# Editing a minibinder against a neutral protease

The target is a neutral protease from Bacillales.

Target sequence: MTDFSSDLVYQYESGALNEAISDIFGTLAEFHDNNDPDFEIGEDIYTPNTAGDALRSMSDPTKYGDPDHYSVRYTGTSDNGGVHINSGIINKAAYLLSEGGTHYGVSVPGVGTDKMGAIFYRANTVYFTSSTNFSQARAGLVQAAKDLYGSASAEVNAVNKAFDAVGVY

Starting binder sequence: QPPRYLSRKTLRKIFSESFVAWVAGVLGIDREELEEFARERAEIAEEGDMVEAYRAFQAFLRKQKEMVRRAQ

The predicted pose of the binder on its target:
Amino acid sequence: MTDFSSDLVYQYESGALNEAISDIFGTLAEFHDNNDPDFEIGEDIYTPNTAGDALRSMSDPTKYGDPDHYSVRYTGTSDNGGVHINSGIINKAAYLLSEGGTHYGVSVPGVGTDKMGAIFYRANTVYFTSSTNFSQARAGLVQAAKDLYGSASAEVNAVNKAFDAVGVY
Amino acid sequence: QPPRYLSRKTLRKIFSESFVAWVAGVLGIDREELEEFARERAEIAEEGDMVEAYRAFQAFLRKQKEMVRRAQ
């Protein structure tokens, strides 16, 4: 029954994971619609007729003051323990997995948006629970990539590199 | 409480036929069943307040989990 209570999991790392999943799935839906997709979150809510006015950025969470690495995560109690803040860490990992890049000296080979989306969707559907933390999320994403592409695949390597880059082991 | 960024515009895209078809393919589940469920939840999301819209989204994710388990 824990899978069905947002109050029980809408805190700290599991809450931040849920927020990141919403950001990621919204972004995937935007890409499939081909309606000017990007990795900016909340652009439609604040000023729908003004480009570049967003709440969060997946490509650079620090643009809006959110962490892009586990070492600089929010550890206070505001925002249900930072669910809209620490989601930046998972969002950055998803961005790196999709687009690639070098982040804090870790090179991440991008696998593209469709593969990133498939990995996150499978992990969320098959492996994540209401209490999954960031380290467990990494494990579930690695297993999802193995399920989809094989244990020795480039995609499994890319997931591991993306999470190394954001400091989640 | 629903995420503030989860807008009706974003939900329309999440419930769109093209995205739902992609999800069904990724998960290996029946496309027509998922599309019908998505249409039902999309109506609730459009007609209700944002709490109801978020619950419709959560129900959609829960339906996907059920369909995956059944297909295995």

All structures and effects here are computed rather than measured, and come from comparing predicted interfaces.

## The N-terminal loop and helix 4

Step 1, P2H, gives a much better predicted binder. The proline, in the binder's N-terminal loop, has no lasting contact with the target, while the histidine makes a backbone hydrogen bond to target H84. Nearby, binder Q1 settles against target D79, and binder R4 against target R56 and H84. The gain may therefore reflect how the whole loop lies more than the histidine side chain itself. This design becomes the parent sequence, the one that further edits are made on and compared with.

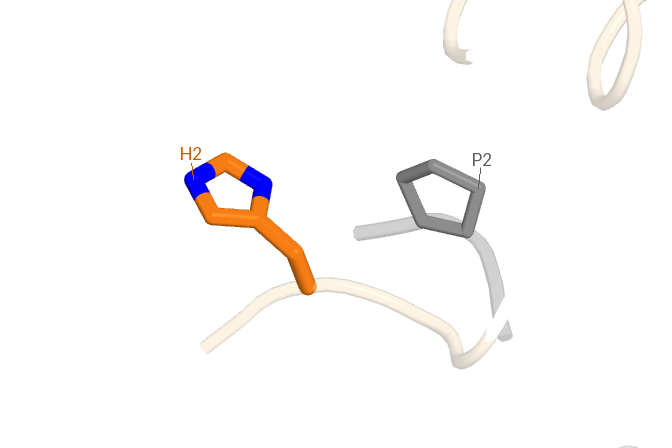
P2H, with the old binder overlaid on the new pose, the old side chain gray and the new one orange; target residues, blue in close-ups, are too distant to appear here. Each close-up shows one of several predicted models, with close polar atoms joined by dashes; the text counts only contacts that most of the models share.

Step 2, R55E/Q64L, is predicted to strengthen binding. Both edits lie in binder helix 4. Position 55 makes no consistent contact as either residue. Q64 only grazes target Y121 and T125, whereas leucine rests against both, although binder Q1 lets go of target D79. A nonpolar side chain suits a tyrosine ring and a threonine methyl group, making Q64L a plausible contributor, but its effect cannot be separated from that of R55E. Both edits join the parent sequence.

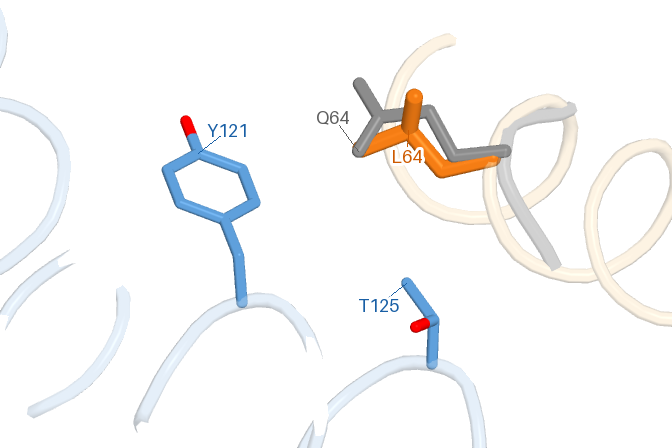
Q64L with target Y121 and T125.

In step 3, K65H/Q72S yields a much poorer predicted binder. In helix 4, K65 lies against target N124 and T125, and histidine trades that packing for a hydrogen bond to the T125 backbone. At the binder's C-terminus, serine loses the glutamine's faint contact with target V126. Binder Q1 regains target D79. Lysine's long, flexible chain may fit here better than a ring, though either edit could contribute. Neither is kept.

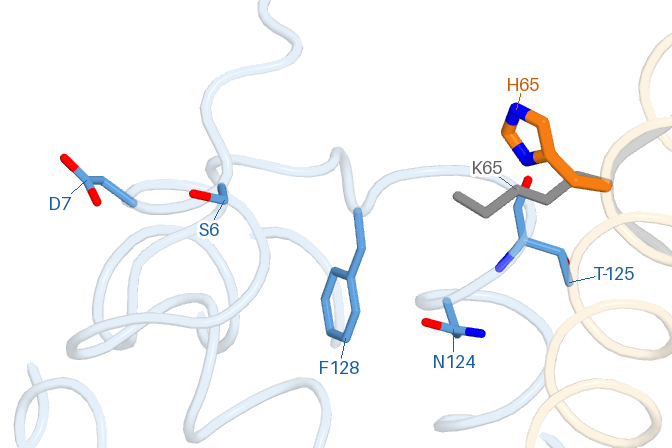
K65H with target S6, D7, N124, T125 and F128.

## The middle helices and positions 2 and 61

Step 4, H2W/W22Y, leaves predicted binding about the same. In the parent sequence, binder H2 now only brushes target H84. Tryptophan makes a backbone hydrogen bond there and also reaches target P48. In binder helix 2, W22 covers target H32, D114, G117 and Y121, but the smaller tyrosine retains only H32. Binder V26 picks up target Y121, while binder L64 exchanges it for target F25. Gains and losses may cancel, and the parent sequence stays.

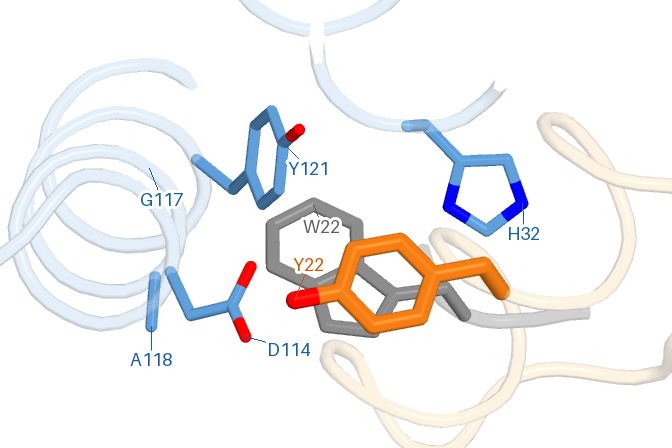
W22Y with target H32, D114, G117, A118 and Y121.

R31E, in step 5, makes no appreciable difference to predicted binding. Neither side chain engages the target from this position in binder helix 3, which probably explains why even a charge reversal matters so little. The edit is not carried forward.

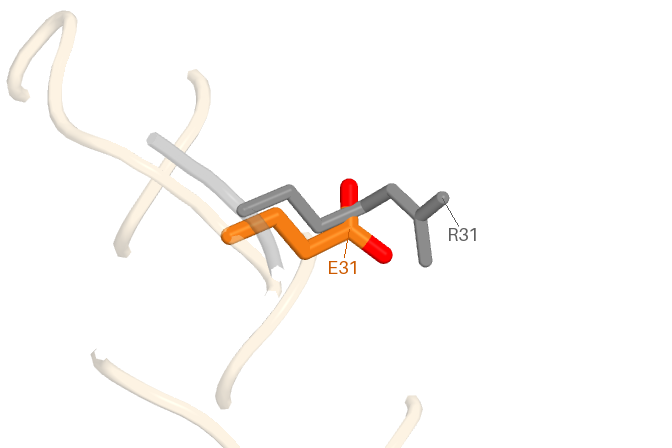
R31E, with no target residue near enough to show.

With H2P/L61N, step 6 produces a comparable predicted binder. Proline skims target H84 much as histidine does, so histidine looks dispensable in this setting despite step 1. In helix 4, the polar asparagine keeps only a trace of leucine's contact with target F25. Binder Y5 gains target A54, and binder L6 loses target S22. The parent sequence is unchanged.

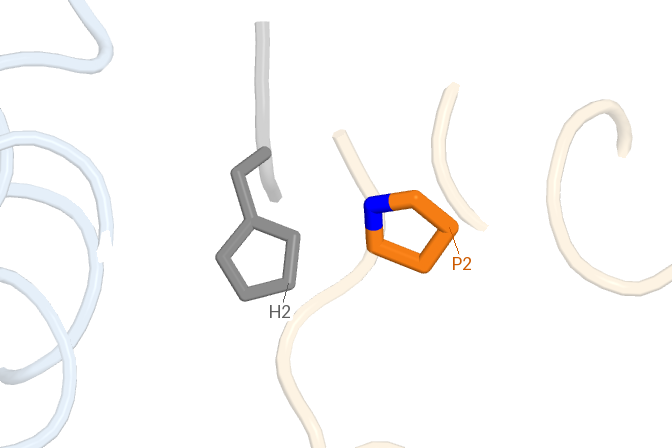
H2P, with the old binder overlaid on the new pose and no target residue within drawing range.

## Helix 2 and the loop before helix 1

Step 7, L27A/R62L, is predicted to weaken binding greatly. L27, in binder helix 2, sits against target Y121 and T125, and the short alanine holds neither. Position 62, in helix 4, has no stable partner before or after. Binder F19 and L64 also lose target Y121, and binder W22 loses target G117. New hydrogen bonds, from binder Q58 to target S22 and from binder R69 to the backbone of target F128, do not compensate. The pattern suggests that L27 supports a whole hydrophobic cluster, though this step does not isolate it. Both edits are dropped.

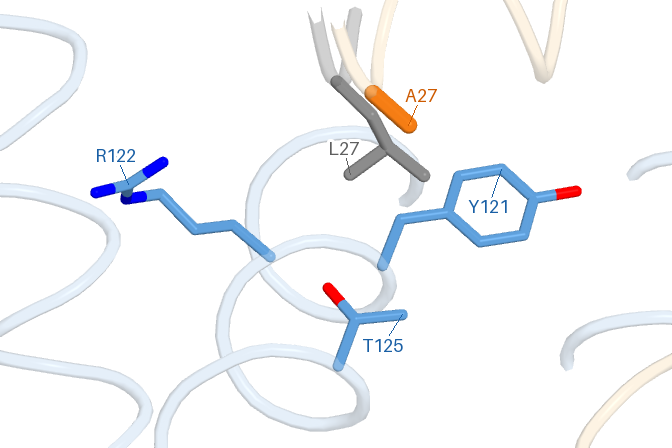
L27A with target Y121, R122 and T125.

Step 8 brings L6M/V26L, and the result is a poorer predicted binder. Methionine at loop position 6 meets target S22 just as leucine does. In helix 2, L26 keeps valine's contact with target A118 and extends to Y121, but binder W22 loses target G117 and Y121. The larger residue may crowd the tryptophan one helical turn away. Neither edit is retained.

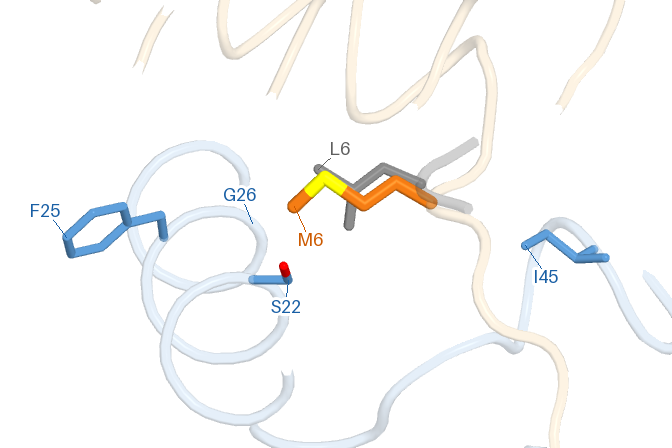
L6M with target S22, F25, G26 and I45.

In step 9, P3Y/S18T is predicted to weaken binding. Binder P3 lightly touches target Y10 and H84, while the bulkier tyrosine finds no regular partner. In helix 2, S18 makes a backbone hydrogen bond to target H32, which fades to a glancing contact with threonine. The salt bridge between binder K13 and target E30 also disappears. These lost polar links could explain the decline, and the parent sequence stands.

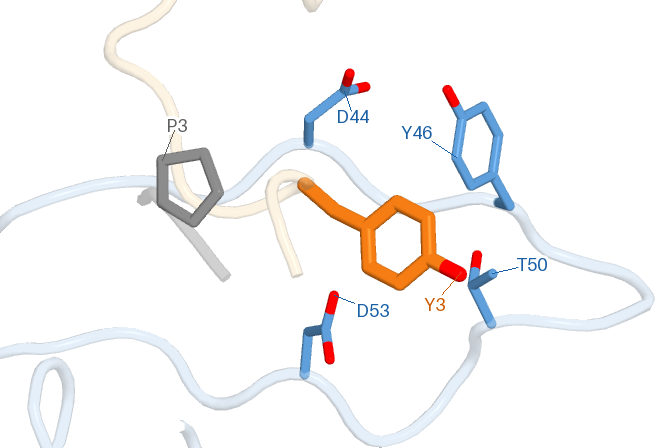
P3Y, with the old binder overlaid on the new pose, beside target D44, Y46, T50 and D53.

## Along helix 4

L6G/L64F, in step 10, makes a far poorer predicted binder. Glycine removes the loop's side-chain contact with target S22, leaving only fleeting encounters with target G42 and E43. Phenylalanine at 64 keeps target Y121 but misses T125, and binder K13 loses its salt bridge to target E30. A looser loop, an ill-fitting ring or both could be responsible. The pair is discarded.

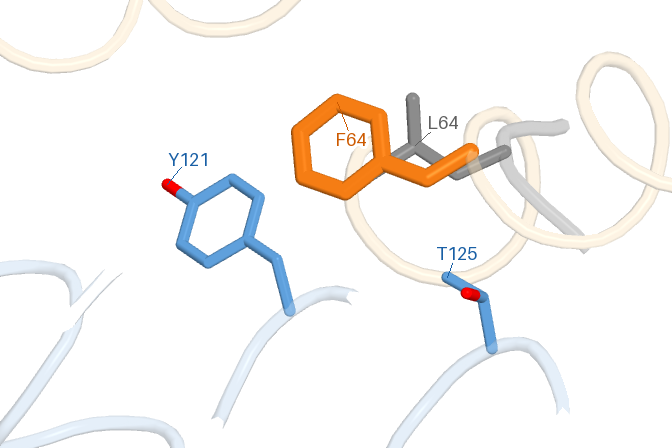
L64F with target Y121 and T125.

Step 11, L61A, is predicted to weaken binding. Leucine leans on the ring of target F25, and alanine gives up that contact. Binder Y54 gains a hydrogen bond to target S22, but this does not make up the difference. Position 61 seems to need enough length to reach F25, so alanine is not adopted.

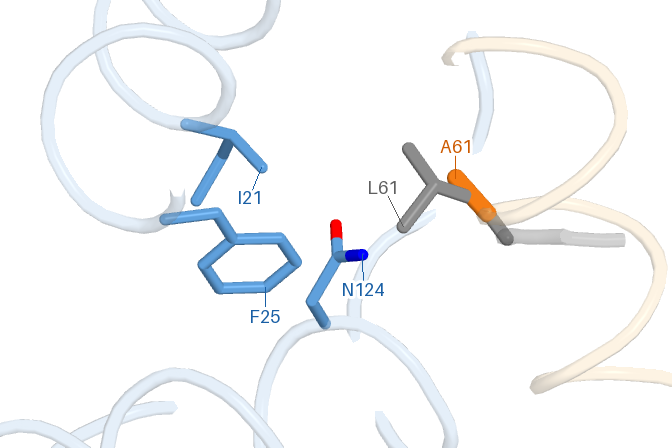
L61A with target I21, F25 and N124.

With K65P, step 12 gives a much poorer predicted binder. Proline holds on to target T125 but loses N124, and the binder shifts on the target. Binder F19 and L64 leave target Y121, and binder W22 leaves target G117. New contacts appear, including a salt bridge from binder R4 to target D66. Proline lacks the backbone NH that a helix uses for hydrogen bonding and may distort helix 4. Histidine also loses N124 in step 3, suggesting that lysine's reach matters as well. K65 remains.

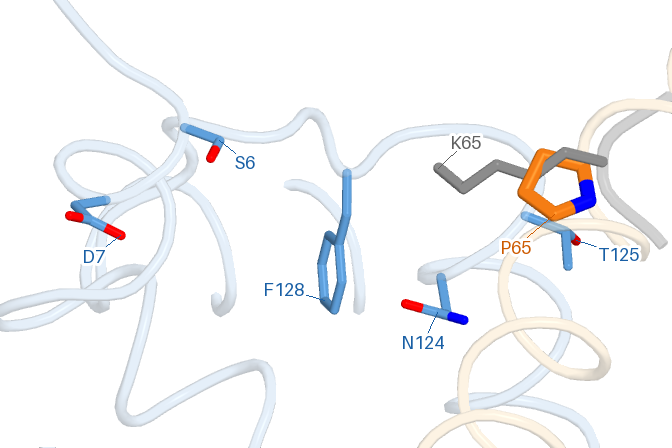
K65P with target S6, D7, N124, T125 and F128.

Step 13, H2L/Q58L, leaves predicted binding essentially unchanged. Leucine at 2 grazes target H84, as histidine does, and leucine at 58 gives up only a marginal contact with target N18. Elsewhere, binder Y5 gains target S22 and binder L27 gains target R122, while binder I14 loses target A29. Both edited side chains appear peripheral, and neither edit is kept.

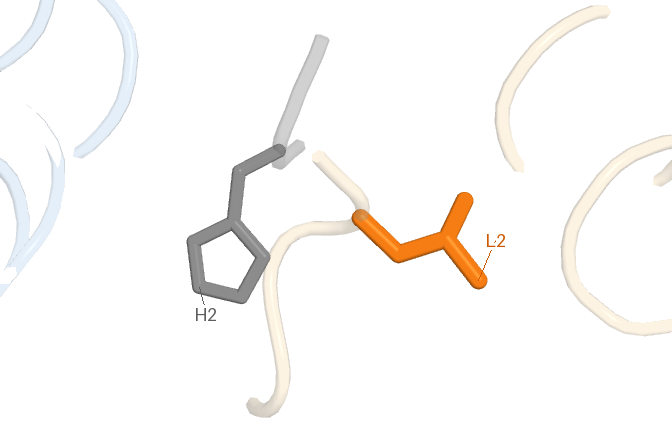
H2L, with the old binder overlaid on the new pose and no target residue close enough to include.

## Around target Y121 and F25

In step 14, F19M/L64Y gives a predicted binder on a par with the parent sequence. F19, in helix 2, nestles among target L28, A29, H32 and Y121. Methionine keeps all but L28 and adds a backbone hydrogen bond to H32. Tyrosine at 64 preserves leucine's contacts with target Y121 and T125. Binder W22 gains target A118, but binder I14 loses target G26 and A29, and binder L27 loses target Y121. The replacements seem to offer enough nonpolar surface to stand in for the originals, but are not carried forward.

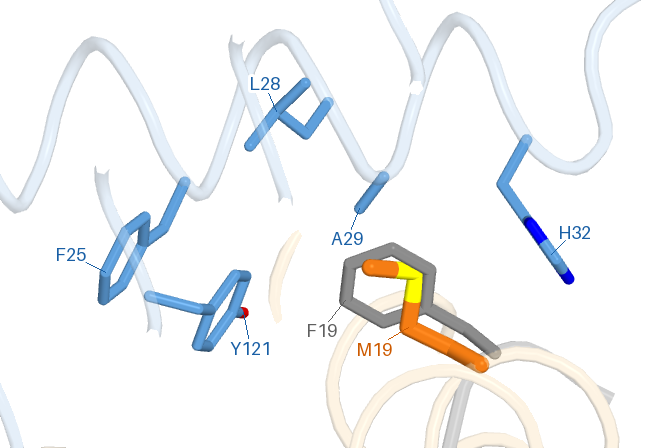
F19M with target F25, L28, A29, H32 and Y121.

Step 15, L27R, is predicted to weaken binding sharply. Arginine still lies against target Y121 and replaces leucine's packing against T125 with a hydrogen bond, but it brings a positive charge close to target R122. Despite some new contacts elsewhere, binder F19 loses target Y121, and binder W22 loses target D114 and G117. Repulsion probably adds to a problem shared with alanine in step 7: without leucine, the surrounding cluster loosens. L27 stays.

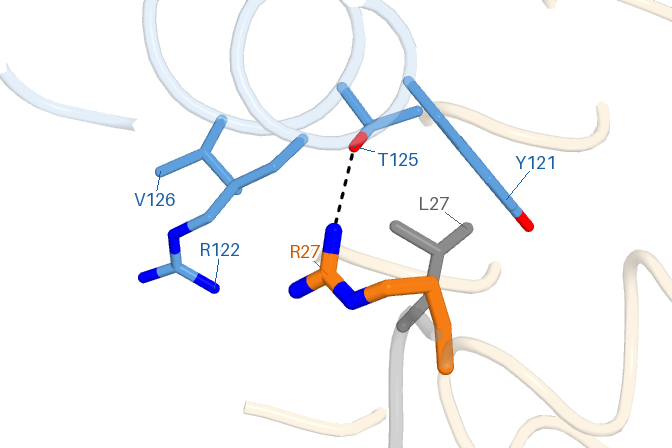
L27R with target Y121, R122, T125 and V126.

Step 16 brings E35L/L61N, and the result is a better predicted binder. Position 35, in helix 3, has no persistent target contact in either form. Asparagine at 61 rests against target F25, as leucine does, and binder Y54 gains a hydrogen bond to target S22. The contacts do not readily explain the gain: that bond also appears with L61A, and L61N brings no improvement alongside H2P. Both edits enter the parent sequence, with the credit belonging to the pair.

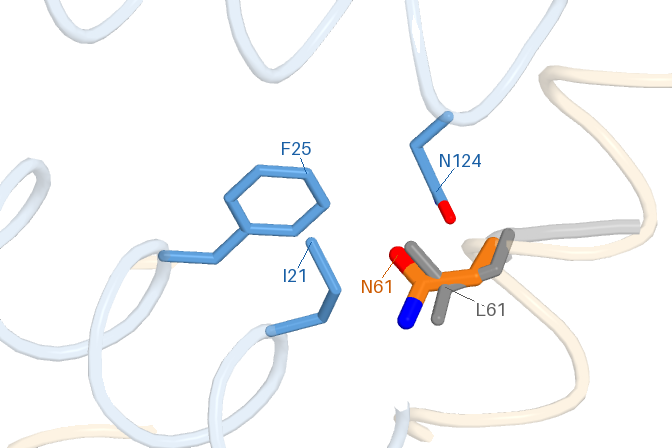
L61N with target I21, F25 and N124.

R4E/L27Q, in step 17, yields a far poorer predicted binder. In the parent sequence, loop residue R4 lies against target H84, and L27 against target Y121 and T125. The edited binder cannot be placed reliably, so its contacts are unknown. Trouble with a polar glutamine would fit the other results at 27, but the charge reversal at 4 may also contribute. Both edits are left behind.

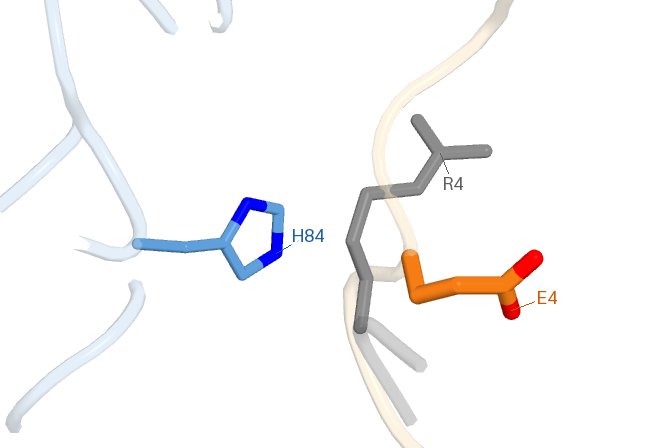
R4E with target H84.

## Helix 1

Step 18, T10M, is predicted to weaken binding greatly. T10, in binder helix 1, fits against target G26 and E30 and hydrogen bonds to E30. Methionine keeps G26 and reaches target I45, but loses E30, and the binder changes position. Binder L6 comes away from target S22, and binder I14 from target G26 and A29. New links, including a salt bridge from binder K65 to target D7, do not offset this. The site probably suits a short hydroxyl-bearing residue better than a long nonpolar one, and T10 is retained.

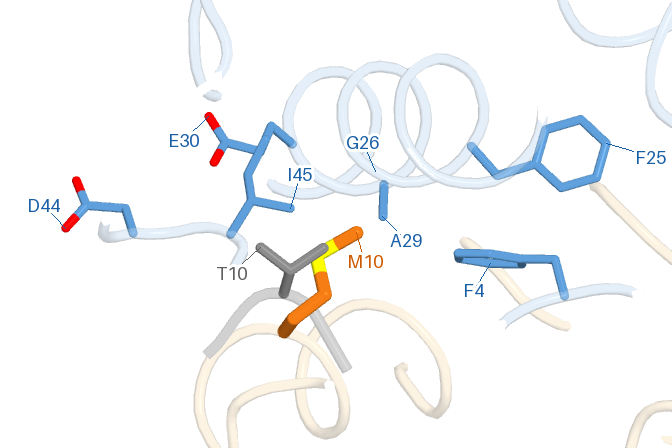
T10M with target F4, F25, G26, A29, E30, D44 and I45.

## The whole interface

The best design overall comes from step 16. It carries P2H/E35L/R55E/L61N/Q64L and is a much better predicted binder than the start, with a confidently modelled interface.

Final sequence: QHPRYLSRKTLRKIFSESFVAWVAGVLGIDREELLEFARERAEIAEEGDMVEAYEAFQAFNRKLKEMVRRAQ

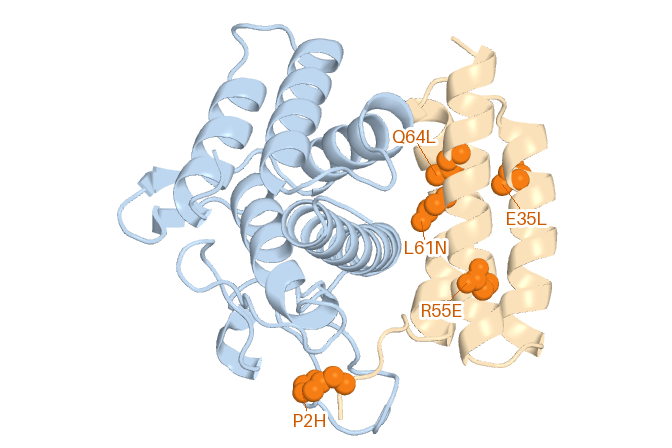
The final complex, with the target pale blue, the binder pale orange and side chains that differ from the start as orange spheres.

The predictions favor a hydrophobic cluster around target Y121 and T125, built from binder F19, W22, V23, L27 and L64. Leucine at 27 has the clearest support, since every design that replaces it fares far worse. Positions 19 and 64 look more accommodating, accepting methionine and tyrosine together.

Around that cluster, they favor a small hydrogen-bonding threonine at binder position 10 facing target E30, a long lysine at 65 against target N124 and T125, and a residue at 61 that reaches target F25, such as leucine or asparagine. The N-terminal loop seems to benefit from lying against target H84, although position 2 accepts varied side chains in paired edits.

The changes they disfavor are positive charge at binder position 27 beside target R122, alanine at 61, proline at 65 and a long side chain such as methionine at 10. Each creates new contacts somewhere, yet each is predicted to weaken binding, so an added contact needs weighing against the packing it displaces.